# Side-chain changes in a minibinder against a Sulfolobaceae HAD family hydrolase

A tyrosine on one helix of the target, a HAD family hydrolase from Sulfolobaceae, stood out in the binding site. It met three side chains of an 83-residue minibinder, offering both a ring to pack against and a hydrogen bond.

Target sequence: MSYIITLINTLVKLPNSNTIIDQIKSSDKYYRIEINVDDVTPYDDIYYLEELSYRGRIYIATNLPKKTAYDILNKFNIDAFISNVISAEEPKAFTNNPNYFNYLLKITNLKTGYFITANDLSISVAKSFGLKTIFLDRDGKKSSVNSLKKLVEITSKSYVDSKIGDSALRCS

Starting binder: NLSEMVRMFRKFLNGLIKKYKAAYAKGGAAAPKIPSFRQNLAVSKRANDRIRKFIEENGDAEADIAEFERLAKKYKALEKAMQ

Predicted starting complex, target first:
Amino acid sequence: MSYIITLINTLVKLPNSNTIIDQIKSSDKYYRIEINVDDVTPYDDIYYLEELSYRGRIYIATNLPKKTAYDILNKFNIDAFISNVISAEEPKAFTNNPNYFNYLLKITNLKTGYFITANDLSISVAKSFGLKTIFLDRDGKKSSVNSLKKLVEITSKSYVDSKIGDSALRCS
Amino acid sequence: NLSEMVRMFRKFLNGLIKKYKAAYAKGGAAAPKIPSFRQNLAVSKRANDRIRKFIEENGDAEADIAEFERLAKKYKALEKAMQ
Repeated sequence: MSYIITLINTLVKLPNSNTIIDQIKSSDKYYRIEINVDDVTPYDDIYYLEELSYRGRIYIATNLPKKTAYDILNKFNIDAFISNVISAEEPKAFTNNPNYFNYLLKITNLKTGYFITANDLSISVAKSFGLKTIFLDRDGKKSSVNSLKKLVEITSKSYVDSKIGDSALRCS
Repeated sequence: NLSEMVRMFRKFLNGLIKKYKAAYAKGGAAAPKIPSFRQNLAVSKRANDRIRKFIEENGDAEADIAEFERLAKKYKALEKAMQ
């Protein structure tokens, strides 16, 4: 089973990320997002990507330019675990636009997979494309899936998979 | 599956070694104390141990085992350098 994981707020932190998300929500056209990679810091659990990579291929879904996303992955030495970065830059469509997921599924040749994100920007669109959505609740307020460690545990066992349906997702 | 594990280990370890050498060239004895390098060394240990266990349980192809042993030596050299 493949994993599609968003980058900002999910694996790494960026000051002003909420402002960027709000600007994307209010825009009807793609534009290039500029950020300073020096401001990006990782979540403490980012290296659980290594264990996850033994379960399946990992793709990054991002609104950042492809080069910028790879610069972040390289900064934290996690590009080794990533099969590809599918950037909104490529289809000129942000991750809240259905055209993004049309492109993503075409390039990856996926019929389905896990879609993991820590924000609500793209989750309903991803679900409409038949992806198995998991909200990674970094605040721990809305679900028991609040870390990559928990994600690894849940996606590796059928018993834990049934708990994902009950606690991790508003809809599965 | 061993060749996939070895390929990921090679890429991760080579990336770590490159970054560590650059940091050591800049900051000397401060480099091994940087938390991100400690974290990456721990990941390297887990990967090394996982691949070795996989080989013991599955008896895989000679070429993949030889490449893993080369990488394991590089990992051990890095571990010693960071003490």

That tyrosine, Y47, lay against Q39, N40 and V43 on the binder's second helix. The first helix ran past target Y54, F81 and N77. All structures and outcomes described here were predicted by computation, and none was measured. Each candidate was compared with the template, the best design up to that point.

## Q39→L

With Q39→L, the modelled interface deteriorated sharply. Binder Q39 had rested on target Y47, whereas the leucine candidate could not be placed reliably on the target. The polar amide may suit this spot better than a branched hydrocarbon.

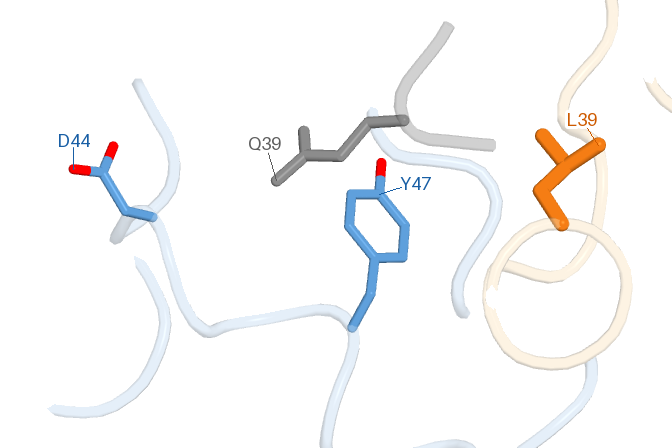
Q39→L laid onto the template's pose near target D44 and Y47, with the old side chain gray, the new one orange and target residues blue. In every panel, a dashed line is a polar contact in that particular model; some don't hold up in repeat predictions, and the text doesn't count them.

## R46→M

R46→M scored about level with the template. On helix 2, arginine had formed a salt bridge with target E50, which methionine only grazed. The charge pair therefore seemed dispensable, although R46 stayed.

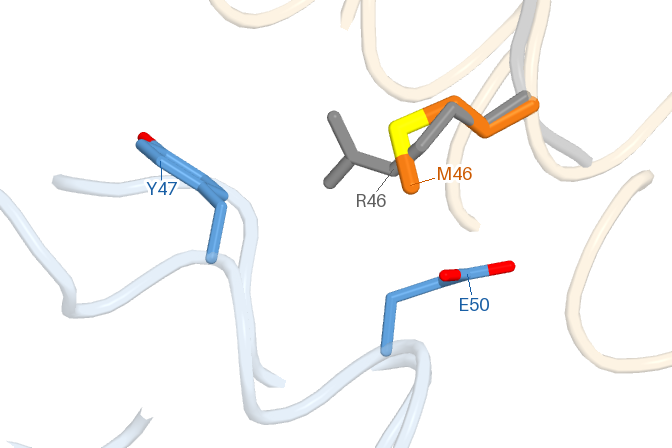
R46→M beside target Y47 and E50.

## F12→S

The F12→S candidate was far inferior by the score. On helix 1, F12 had packed against target N77 and F81 and hydrogen-bonded to N77 through its backbone. Serine yielded no dependable binding arrangement, suggesting that this template relied on the ring's packing.

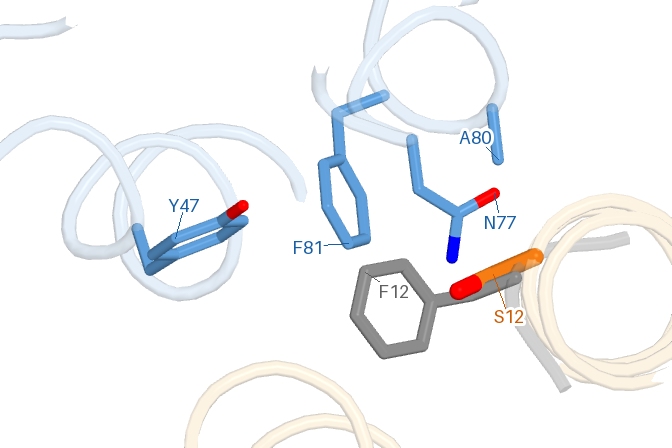
F12→S with target Y47, N77, A80 and F81.

## A47→M

A47→M improved the modelled interface and was carried forward. The helix 2 alanine had scarcely reached target E50 and Y54, while methionine packed against E50 and F81. Binder R50 also gained a salt bridge with target E51. The long, flexible side chain probably filled space beside the F81 ring that a methyl group left empty.

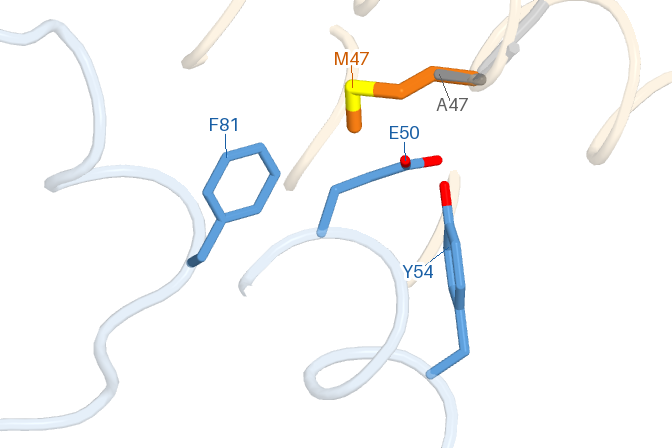
A47→M among target E50, Y54 and F81.

## F12→I

On the new template, F12→I was far inferior by the score. Isoleucine kept the backbone hydrogen bond to target N77 and touched A80 and F81, but lost the ring's packing on Y47 and N77. Binder M5 also parted from target Y54, and binder K11 from target D79, salt bridge included. Although binder K19 and N40 gained contact with target N77, the β-branched residue may have seated helix 1 less well.

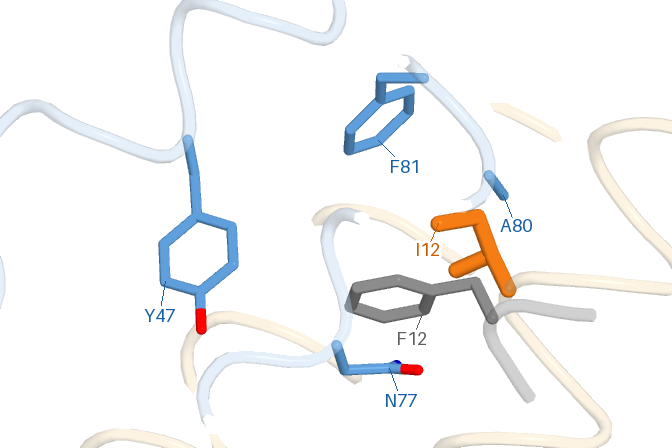
F12→I with target Y47, N77, A80 and F81.

## V43→I

V43→I left the score essentially unchanged. Valine on helix 2 had contacted target Y47 and E50, and isoleucine retained only Y47. The extra carbon brought no apparent benefit, and valine remained.

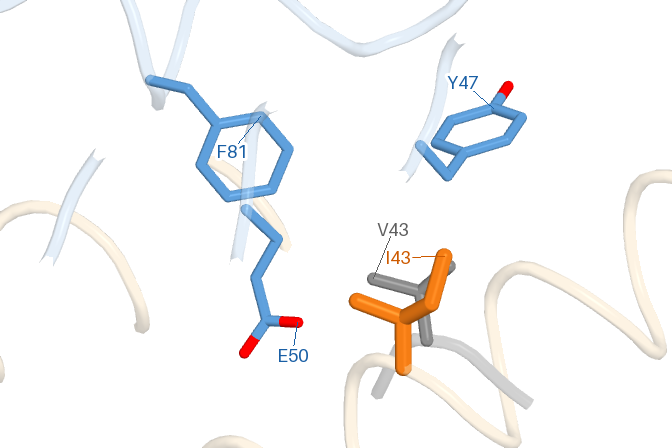
V43→I near target Y47, E50 and F81.

## S36→F

The S36→F candidate was superior by the score and became the template. Serine had made no lasting contact with the target, but phenylalanine reached from helix 2 to target F76. Pairing the two aromatic side chains plausibly buried nonpolar surface that the binder had left unused.

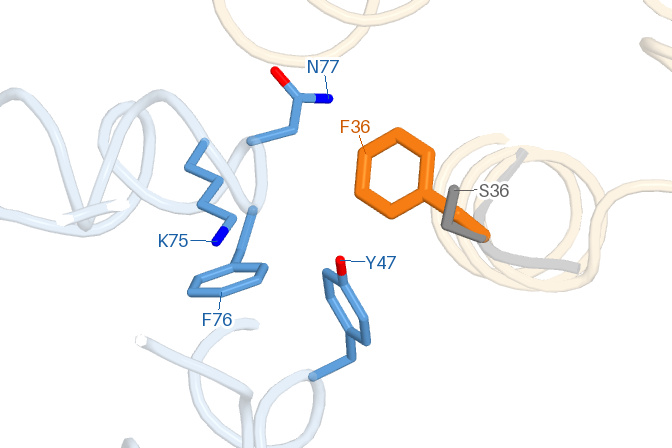
S36→F facing target Y47, K75, F76 and N77.

## K19→N

The modelled interface neither improved nor deteriorated appreciably with K19→N, which was not adopted. The helix 1 lysine had hydrogen-bonded to both the backbone and side chain of target N74. The shorter asparagine merely brushed N74 and N77, and binder M8 lost contact with target F81. Those hydrogen bonds apparently added little, perhaps because water could replace them.

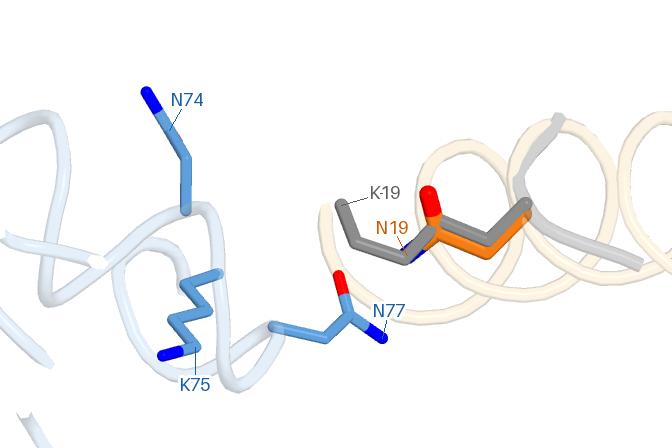
K19→N beside target N74, K75 and N77.

## R50→N

R50→N made little difference to the score, so the template stood. This helix 2 position traded a salt bridge with target E51 for a hydrogen bond to target E50, while still lying against Y54. One polar contact seemed able to stand in for the other.

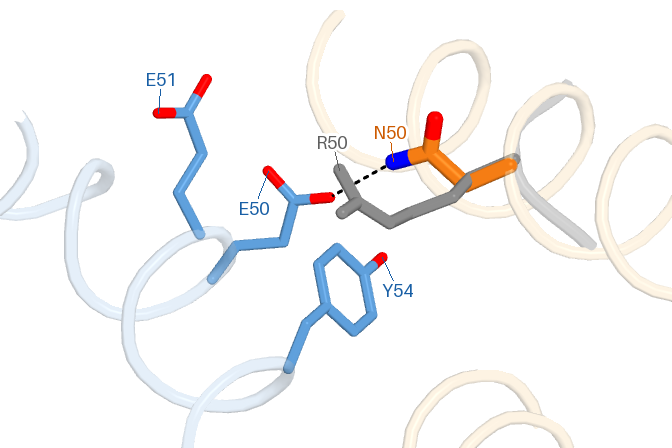
R50→N with target E50, E51 and Y54.

## F36→I

With F36→I, the candidate was about on a par with the template, which kept F36. Isoleucine packed against target F76 just as phenylalanine had. Given the earlier result against serine, nonpolar bulk seemed to matter here more than aromaticity.

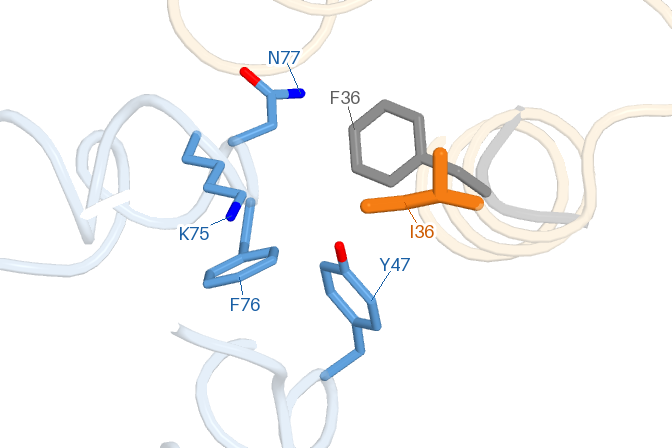
F36→I facing target Y47, K75, F76 and N77.

## F12→S alongside F36 and M47

F12→S, now made in the template containing F36 and M47, left the score about where it was. Serine preserved the backbone hydrogen bond to target N77 but gave up the packing on N77 and F81, while binder F36 gained contact with N77.

The same change had been very costly in the starting binder. Binder M47 against target F81 and binder F36 against target N77 may now have covered for the missing ring, though their roles were not separated. F12 was retained.

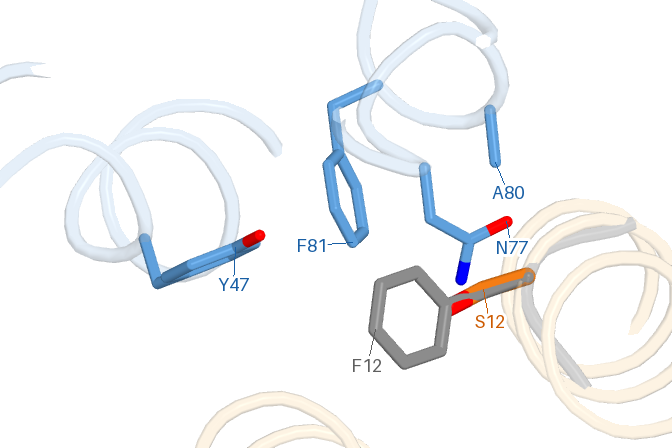
F12→S near target Y47, N77, A80 and F81.

## N40→Y

The modelled interface deteriorated with N40→Y. From helix 2, asparagine had hydrogen-bonded to target Y47 and N77 and packed against Y47. Tyrosine instead lay against target F76 and bonded to its backbone. Binder K19 gained contacts with target K75 and N77, and binder M8 lost target F81. A compact amide linking two target residues probably fitted better than a bulky ring.

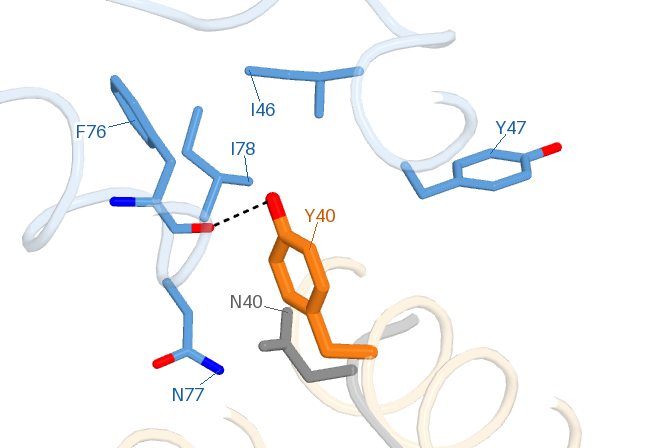
N40→Y among target I46, Y47, F76, N77 and I78.

## G27→H/D60→G

The double change G27→H/D60→G was superior by the score, and both changes entered the template. Neither binder position, 27 in helix 1 or 60 in a loop, held a stable target contact before or after. The only gain was packing of binder K19 on target N77, so the contacts offered little explanation, and neither change could be credited alone.

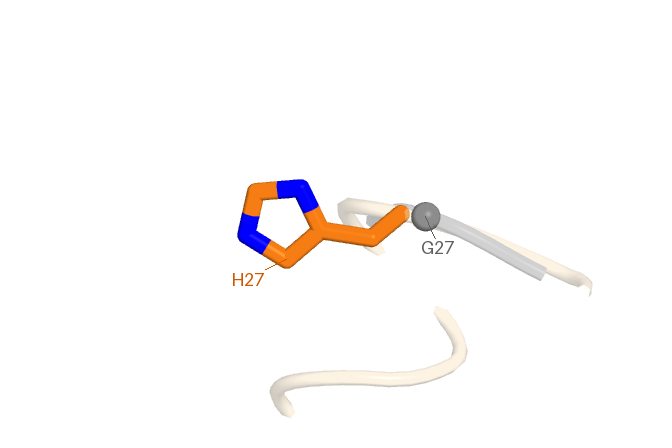
G27→H, with no target residue close enough to be drawn.

## M8→I

M8→I produced no clear shift in the score and was set aside. Methionine on helix 1 had contacted target S53 and Y54, whereas isoleucine met A80 and F81. Binder K11 lost its salt bridge with target D79. One patch of packing appeared to substitute for the other.

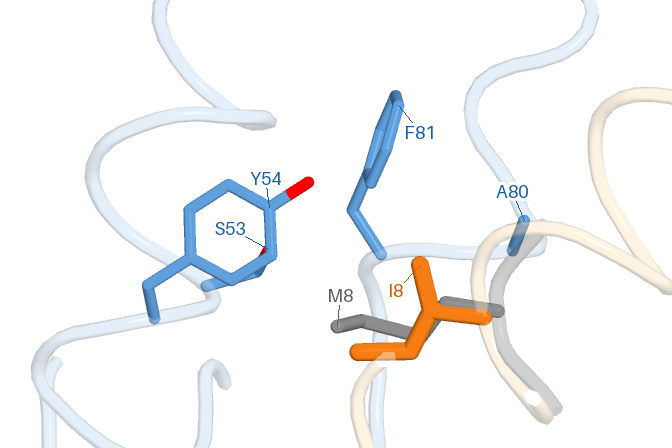
M8→I with target S53, Y54, A80 and F81.

## M5→F

The M5→F candidate roughly matched the template by the score, and M5 stayed. Both side chains reached from helix 1 to target Y54, suggesting that a ring offered this tyrosine no more than a flexible nonpolar chain did.

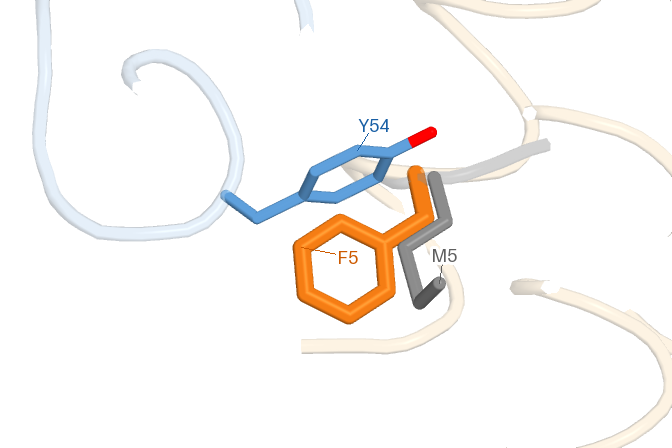
M5→F beside target Y54.

## The best design and what the target favored

The best design carried G27→H/S36→F/A47→M/D60→G. It was far superior to the starting binder by the score, and its interface was predicted with confidence.

Final binder: NLSEMVRMFRKFLNGLIKKYKAAYAKHGAAAPKIPFFRQNLAVSKRMNDRIRKFIEENGGAEADIAEFERLAKKYKALEKAMQ

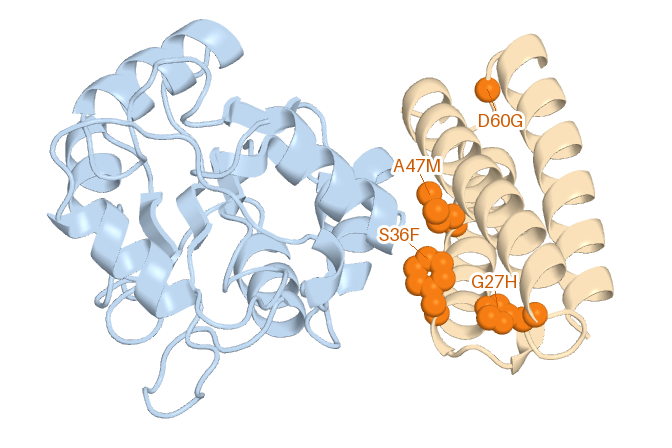
The whole final complex, with the target pale blue, the binder pale orange and side chains that differ from the start as orange spheres.

The predictions favored nonpolar cover for two target phenylalanines: methionine at binder position 47 against F81, and phenylalanine or isoleucine at binder position 36 against F76. Around target Y47 and N77, they favored the binder amides Q39 and N40. Phenylalanine was the safest residue at binder position 12, since serine was tolerated only in the template containing F36 and M47. Away from the interface, binder H27 and G60 were favored as a pair, for unclear reasons.

Binder positions 5, 8 and 43 each accepted another nonpolar side chain, and the salt bridges or hydrogen bonds of binder K19, R46 and R50 could be given up one residue at a time at little predicted cost. The changes the predictions argued against were leucine at binder position 39, tyrosine at 40, isoleucine at 12, and removal of the F12 ring without supporting nonpolar contacts nearby.